# A nanobody against a DUF6894 domain-containing protein

The target is a DUF6894 domain-containing protein: MRYYFDIADDFLAVSDSEGTEYASLEVATKEAIIAVTSIARDVFTSKGSQVTVTVRNEDRPLFEMTVRMARRQLD

The starting nanobody, numbered sequentially rather than by an antibody scheme: QVQLQESGGGLVQAGGSLRLSCAASGNDSGPSFDGWYRQAPGKEREFVAGIIIIIKSLADSVKGRFTISRDNAKNTVYLQMNSLKPEDTAVYYCAARLYGREGDYWGQGTQVTVSS

Here is the predicted structure of the unmutated complex.
């Protein structure tokens, strides 16, 4: 089945035009997690705070996942 | 610093194919949004295609005809252009947006001319 990953963060929004074939939604979800966490590292080191991936099939959006960074000063 | 070099442009007949390459050099290795843009005479520069990690975005006018890919070992992004039309005639630029860097990095451009 074909799944599409759209990315939005503090700096960039990209819509997946091509998509990728995956054996299952479970496999697609793991790949989306890898993608969003890889992007999050660079967003956070660049003073951004949030990255969201939206997982779609050909018909509709299925769910989204958000990685957020928050820093709290400690004494 | 990132330096980008386009290659592969040229003259081709309508219905033909070309493959553009954008080789990046420099010491910044994080994920980037690498894109192709084009500008025809008298027109504004327009987005053609971009890639970040496995995510590929194409402009509506080129979907089904163009594909984008990356070879990480060569730090090179490719634009495969098939079923070319005269309206695809433009200077094609590659660009890289590295997170945390001010502005985009741009190549010098490569001419693509599609004759009817």
């Amino acid at each position: 089945m074909r799944y599409y990953f759209d990315i939005a963060d503090d700096f960039l929004a990209v819509s997946d035009s091509e998509g990728t074939e995956y054996a299952s939604l479970e496999v697609a979800t793991k790949e989306a997690i890898i993608a969003v966490t890889s992007i999050a590292r660079d967003v956070f080191t660049s003073k951004g705070s949030q990255v969201t991936v939206t997982v779609r099939n050909e018909d509709r959006p299925l769910f989204e996942m958000t990685v957020r960074m928050a820093r709290r000063q400690l004494d | 610093q990132v330096q980008l070099q386009e290659s592969g442009g040229g003259l081709v007949q309508a219905g033909g194919s070309l493959r553009l390459s954008c080789a990046a050099s420099g010491n910044d290795s994080g994920p980037s949004f690498d894109g192709w843009y084009r500008q025809a005479p008298g027109k504004e520069r327009e987005f053609v295609a971009g890639i970040i990690i496995i995510i590929k975005s194409l402009a509506d006018s080129v979907k089904g005809r163009f594909t984008i890919s990356r070879d990480n070992a060569k730090n090179t992004v490719y634009l495969q252009m098939n079923s070319l039309k005269p309206e695809d005639t433009a200077v094609y630029y590659c660009a890289a947006r590295l997170y945390g860097r001010e502005g985009d990095y741009w190549g010098q451009g490569t001419q693509v001319t599609v004759s009817s």

All structures and binding effects described here are computed predictions, not measurements.

## CDR1 and the target's helix

What does P31N do in CDR1? It makes a far better predicted binder and becomes the current lead. The binder's Pro31 only rests against target Asp42, whereas Asn31 hydrogen-bonds to both Ser38 and Asp42. One bond uses its backbone, which in proline has no hydrogen to donate. This polar stretch of helix seems to reward hydrogen-bonding partners.

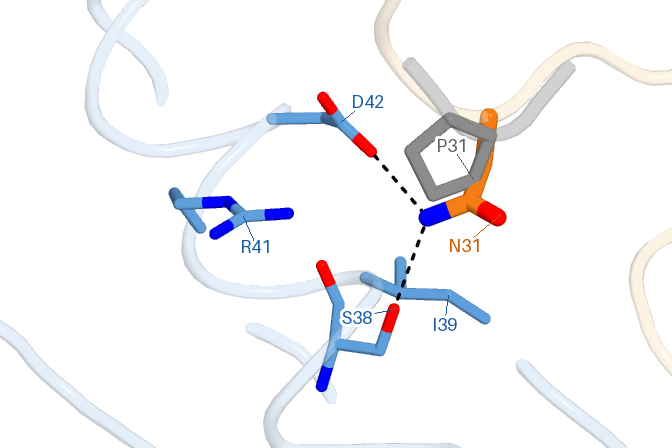
P31N beside target Ser38, Ile39 and Asp42, with the old side chain gray, the new one orange and the target blue. Here and below, any dashes link polar atoms that lie close in one sampled model; only those that persist from model to model count as bonds in the text.

## CDR2 and the neighbouring loops

How does the current lead take I55R in CDR2? Predicted binding is far weaker. The binder's Ile55 lies against target Phe5, Ile7 and Asp16, but with arginine the complex cannot be modelled reliably. A long, charged side chain probably fits poorly in this largely hydrophobic spot.

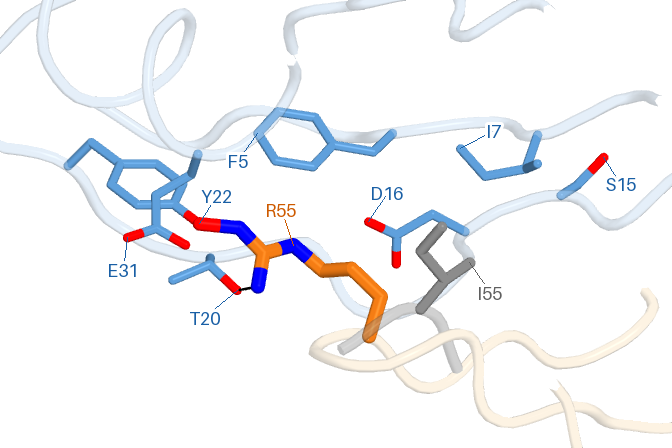
I55R with target Phe5, Ile7 and Asp16.

What comes of S57I and L58W in CDR2 with G100Y in CDR3? This round ranks far worse. The original residues hydrogen-bond to the target's loop residues Ser15, Ser17 and Ser46, respectively. The bulkier trio yields no dependable binding mode, and the blame cannot be divided.

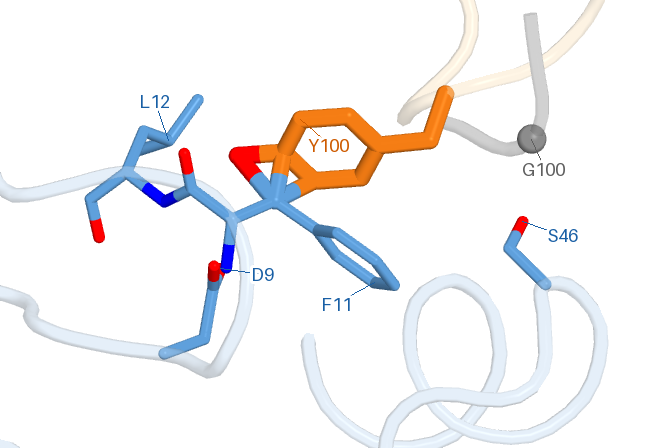
G100Y with target Asp9, Phe11 and Ser46.

What happens when I52V in CDR2 joins Y99K in CDR3? The pair is predicted to be severely damaging. Val52 keeps target Ile39 and adds Val14, but Lys99 retains only Asp42, giving up the tyrosine's contacts with Asp9, Phe11 and Val43. The binder's Asn31 also loses hydrogen bonds. Removing the ring is a plausible cause, though it is not tested alone.

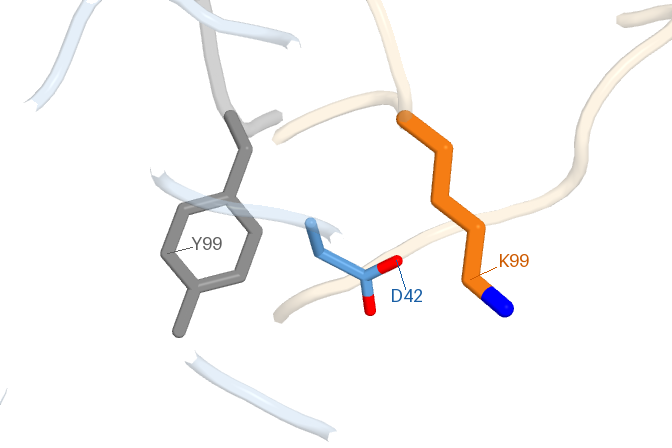
Y99K near target Asp42, with the old binder overlaid on the new pose.

How does G30K in CDR1 fare with I52Y and I53M in CDR2? It is a much poorer predicted binder. Gly30 grazes target Asp42, while Lys30 finds no lasting partner. Tyr52 and Met53 both keep target Ile39, the former adding Ile7, Leu12 and Val14 and the latter Ala35. The binder's Tyr99 stops nestling against Asp9, but the contacts do not readily explain so large a drop.

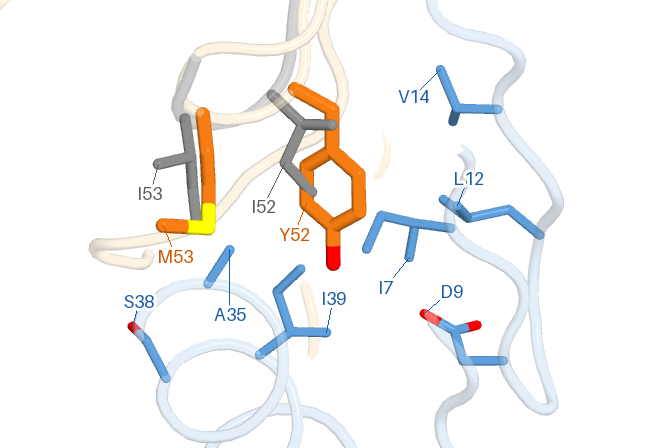
I52Y and I53M among target Ile7, Leu12, Val14, Ala35 and Ile39.

What about S57K, L58P and G100S? Predicted binding is much weaker, and no convincing complex emerges. Lysine lacks the hydroxyl that Ser57 offers to target Ser15, and proline could disrupt the backbone bond to target Ser17. Either might matter, as might the lost glycine.

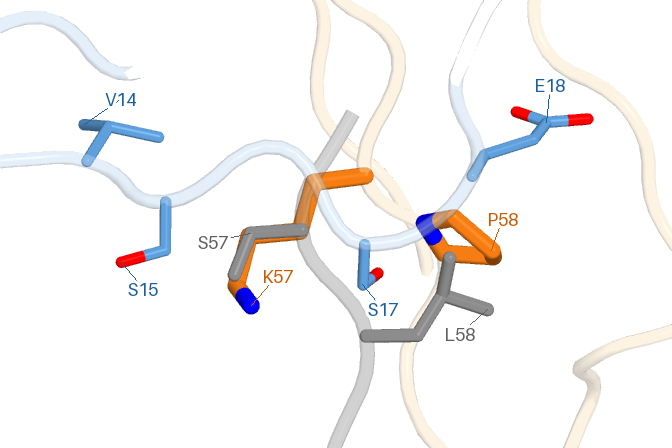
S57K and L58P beside target Ser15, Ser17 and Glu18.

What is the effect of I54H in CDR2? It is predicted to be tolerated, ranking about level, so the current lead stays. Histidine keeps the isoleucine's contact with target Phe5 and adds a hydrogen bond to Tyr22. The position apparently accepts a polar ring without profiting from it.

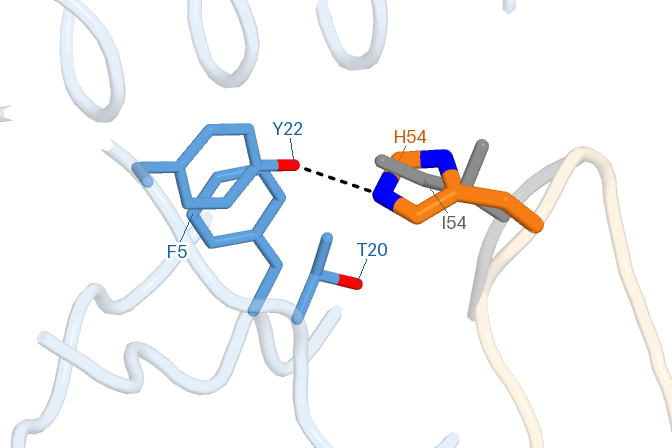
I54H with target Phe5, Thr20 and Tyr22.

## CDR1 and the hydrophobic strands

Where do N31V, I52M and Y99I take the design? They rank far worse. Met52 spreads from target Ile39 to Ile7, Leu12 and Val14, but Val31 loses the asparagine's hold on the helix, and Ile99 keeps only Asp42. Wider contact at position 52 does not appear to compensate.

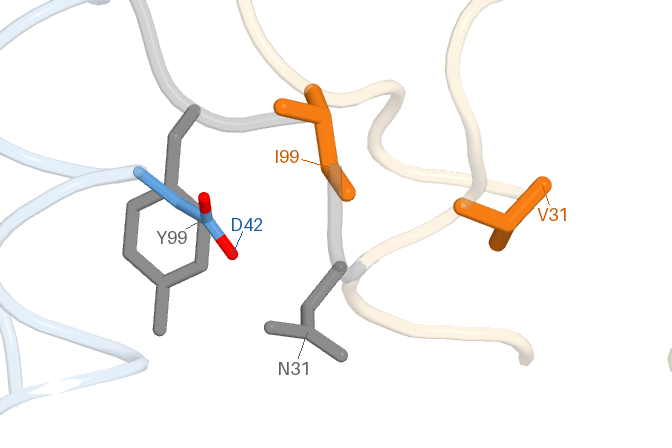
Y99I and N31V near target Asp42, with the old binder overlaid on the new pose.

And N31S together with I55V? The result is a far poorer predicted binder. Val55 still meets target Phe5, Ile7 and Asp16, but Ser31 has no stable contact, and the binder's Tyr99 lets go of target Asp9. Serine may be too short to replace the amide, although the valine could contribute too.

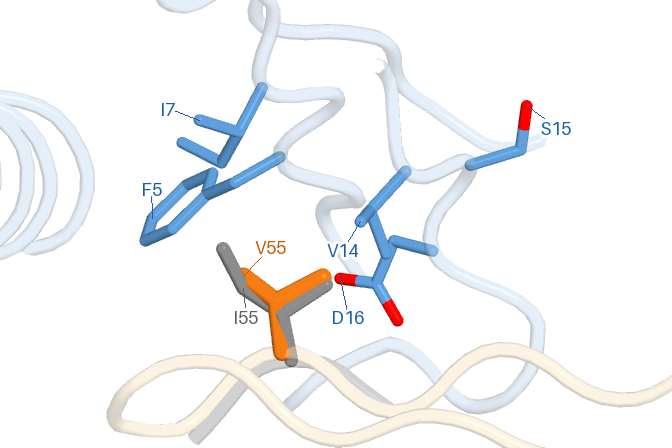
I55V with target Phe5, Ile7 and Asp16.

What follows from F33N in CDR1? This mutation is predicted to be very damaging. The binder's Phe33 covers target Leu12 and Val14, which asparagine only skims, and the binder's Ile52 comes away from target Ile39. A small polar group probably leaves these nonpolar strand residues poorly covered.

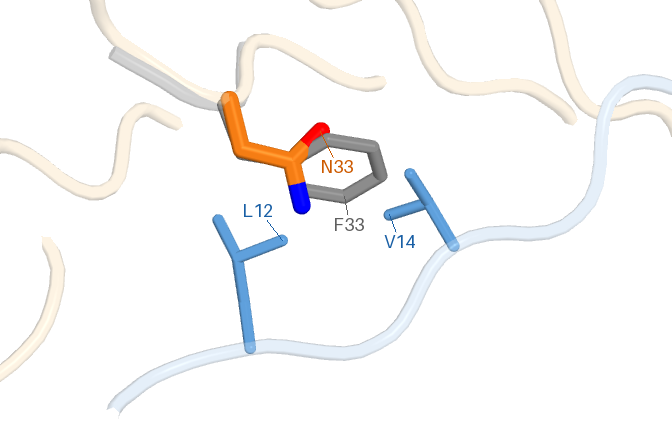
F33N beside target Leu12 and Val14.

## CDR3 and the strands

How does L58Q in CDR2 work with R97K and Y99F in CDR3? The combination ranks better, and all three mutations enter the current lead. Gln58 keeps the backbone bond to target Ser17. Lys97 settles against Leu12, where arginine only brushed Phe11.

Without the tyrosine's hydroxyl, Phe99 trades Phe11, Asp42 and Val43 for Ile7, Ala8, Leu12, Val14 and Ile39. It still touches Asp9, which now hydrogen-bonds to the backbone of the binder's Gly100. This greasier setting should suit the ring, but the credit belongs to the set.

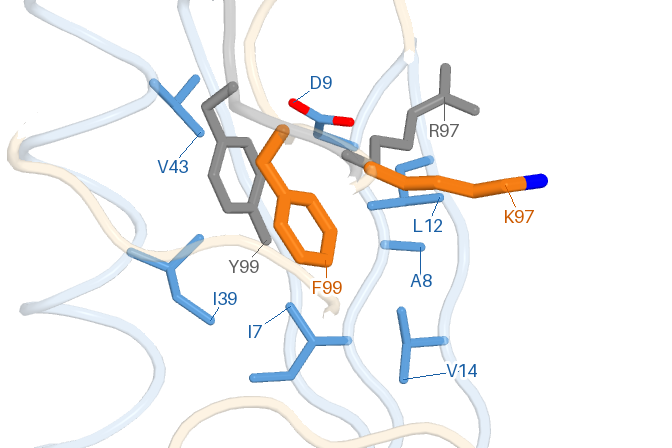
Y99F and R97K with target Ile7, Asp9, Leu12, Val14 and Ile39, the old binder overlaid on the new pose.

What do K97R and G100D bring? Predicted binding is far weaker. Arg97 preserves the contact with target Leu12. Gly100 makes backbone hydrogen bonds to target Asp9, Ser46, Lys47 and Gly48, whereas Asp100 merely leans on Val43 and Ser46. That lost network is the likelier cause.

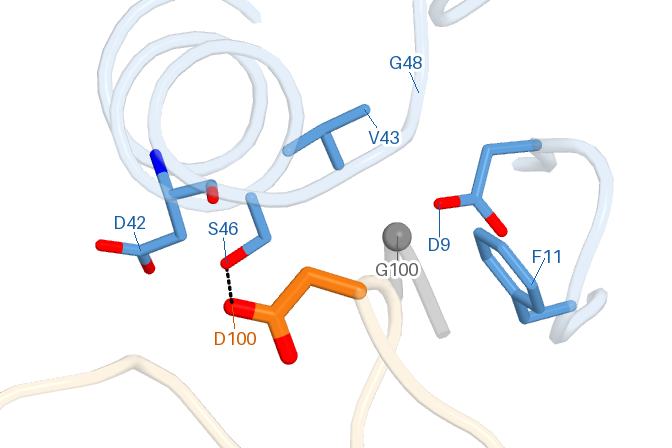
G100D with target Asp9, Val43, Ser46 and Gly48.

What does G100S do by itself? It ranks far worse. Serine loses the glycine's backbone bonds and hardly reaches target Phe11 and Ser46, while the binder's Phe99 slips from target Ala8 and Val14. Even a small side chain seems to prevent the close approach or backbone shape that glycine allows.

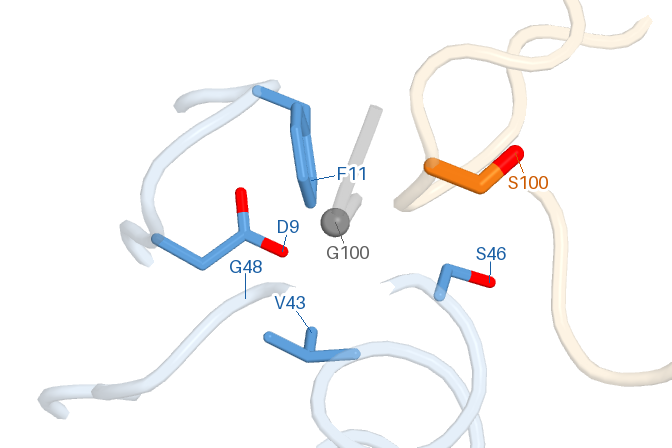
G100S with target Asp9, Phe11, Ser46 and Gly48.

How do F33L, I54H and K97L perform together? They give a poorer predicted binder. Leu33 keeps target Val14 and adds Leu12, His54 keeps Phe5 and bonds to Tyr22, and Leu97 stays on Leu12. Elsewhere, the binder's Lys56 and Gly100 lose backbone bonds to target Glu18 and Ser46. Since I54H was neutral earlier, suspicion falls more on the leucines.

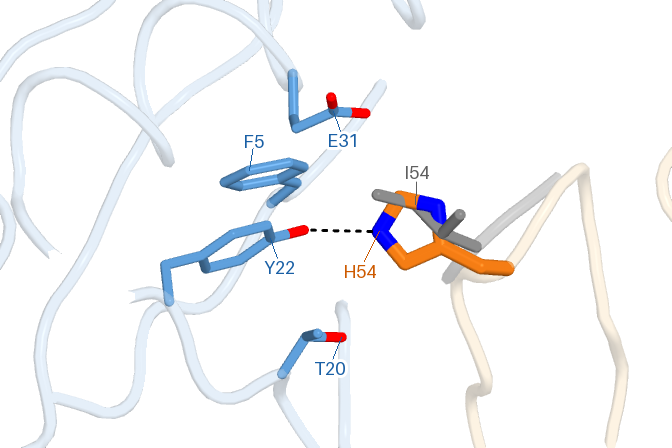
I54H with target Phe5 and Tyr22.

## The helix face and flanking loops

What is the outcome of I53R in CDR2 with L98Y in CDR3? The pair is predicted to be advantageous, and both join the current lead. Arg53 keeps the isoleucine's contacts with target Ala35 and Ile39 and adds a hydrogen bond to Ser38, probably because it combines a nonpolar stem with a polar tip. Tyr98, like leucine, only grazes target Phe11 and Leu12. The contacts point to the arginine, though neither mutation is isolated.

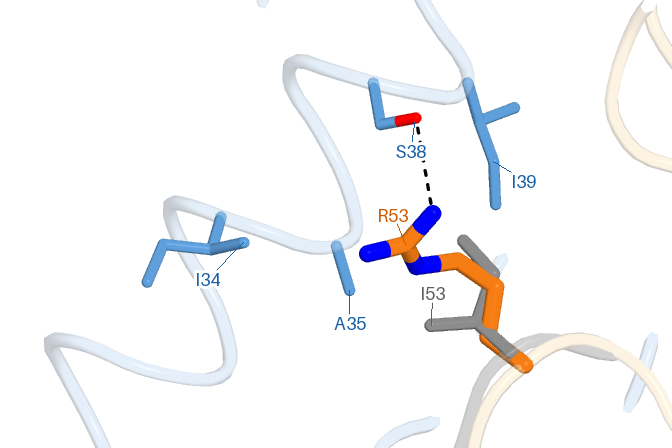
I53R beside target Ala35, Ser38 and Ile39.

How does N31W affect the design? Predicted binding is much weaker, with no trustworthy placement on the target. Asn31 bonds to target Ser38 and Asp42 and touches Ile39, an arrangement that a bulky indole probably cannot reproduce.

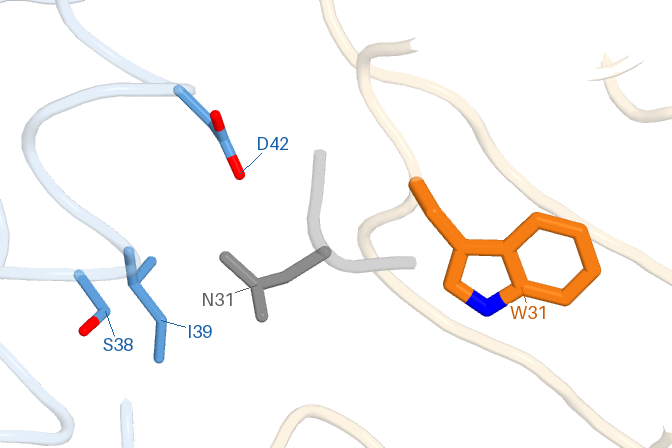
N31W with target Ser38, Ile39 and Asp42.

What about I55Y combined with F99R? This round ranks far worse, and the docking is uncertain. Ile55 and Phe99 both contact target Ile7 and nearby hydrophobic residues. Extra bulk at the first position or charge at the second could spoil that fit.

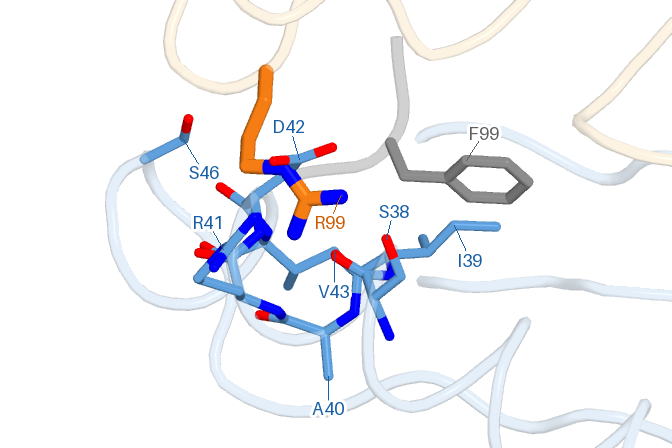
F99R near target Ile39, Asp42 and Val43, with the variant overlaid on the earlier pose.

What does G30I change in CDR1? Predicted binding is essentially unchanged, and the mutation is not kept. Glycine skims target Asp42 and isoleucine skims Ser38, suggesting a peripheral position. The binder's Ser29 gains a hydrogen bond to Asp42 as its Asn31 loses one.

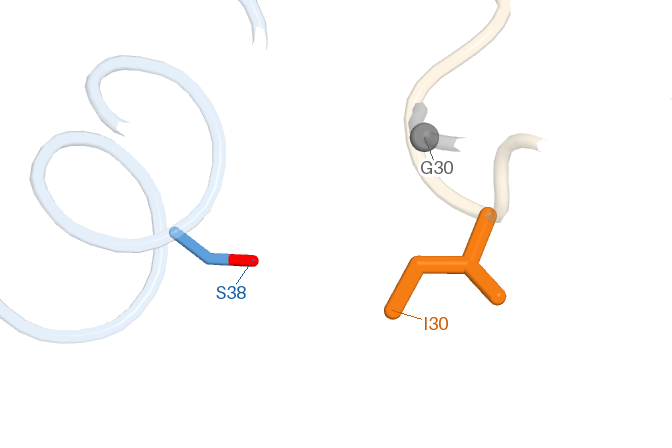
G30I near target Ser38, with the old binder overlaid on the new pose.

How do F33L, S57A and Q58L fare? They are predicted to be damaging. Leu33 touches target Leu12 as well as Val14, but Ala57 loses the serine's hydrogen bond to Ser15. Leu58 keeps the backbone bond to Ser17 while dropping one that glutamine makes to Glu18 in the current lead. These polar losses may explain the decline, although F33L could share the blame.

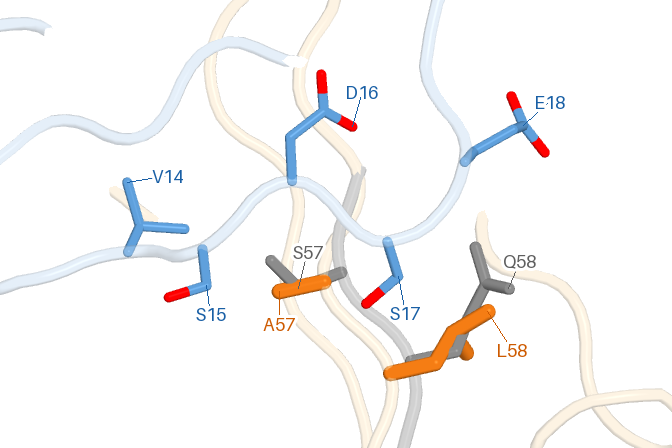
S57A and Q58L beside target Ser15, Ser17 and Glu18.

## The whole interface

The best design carries P31N, I53R, L58Q, R97K, L98Y and Y99F, and is a far better predicted binder than the start, with a confidently modelled interface.

Its sequence is: QVQLQESGGGLVQAGGSLRLSCAASGNDSGNSFDGWYRQAPGKEREFVAGIIRIIKSQADSVKGRFTISRDNAKNTVYLQMNSLKPEDTAVYYCAAKYFGREGDYWGQGTQVTVSS

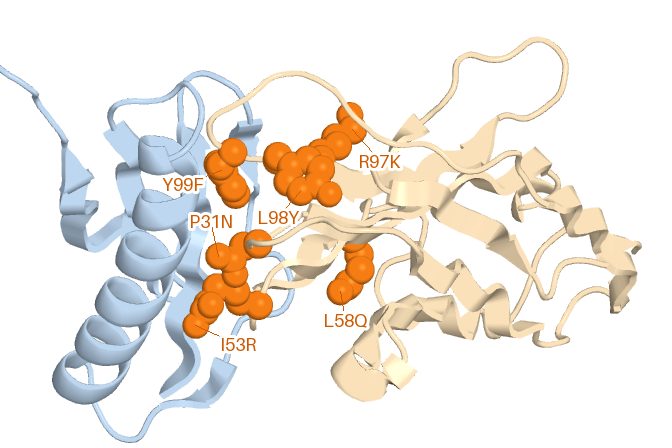
The final complex, with the target pale blue, the binder pale orange and side chains that differ from the start as orange spheres.

What does this target want from a binder? The predictions favor hydrophobic cover for its strands: Phe99 over target Ile7, Leu12, Val14 and the adjoining Ile39, Phe33 on Val14, and Ile55 against Phe5 and Ile7. Binder position 54 accepts isoleucine or histidine.

Around that core they favor well-placed polar groups. The binder's Asn31 and Arg53 bond to the helix, while Lys56, Ser57 and Gln58 engage the target loop from Ser15 to Glu18, with Lys56 forming a salt bridge to Glu18. Glycine at binder position 100 lets the backbone meet target Asp9, Lys47 and Gly48.

The single mutations argue against a side chain at 100, tryptophan at 31, a small polar residue at 33 and arginine at 55. The combined ones suggest also avoiding other replacements for Asn31, a non-aromatic residue at 99 and larger residues at 52, even when these touch more of the target.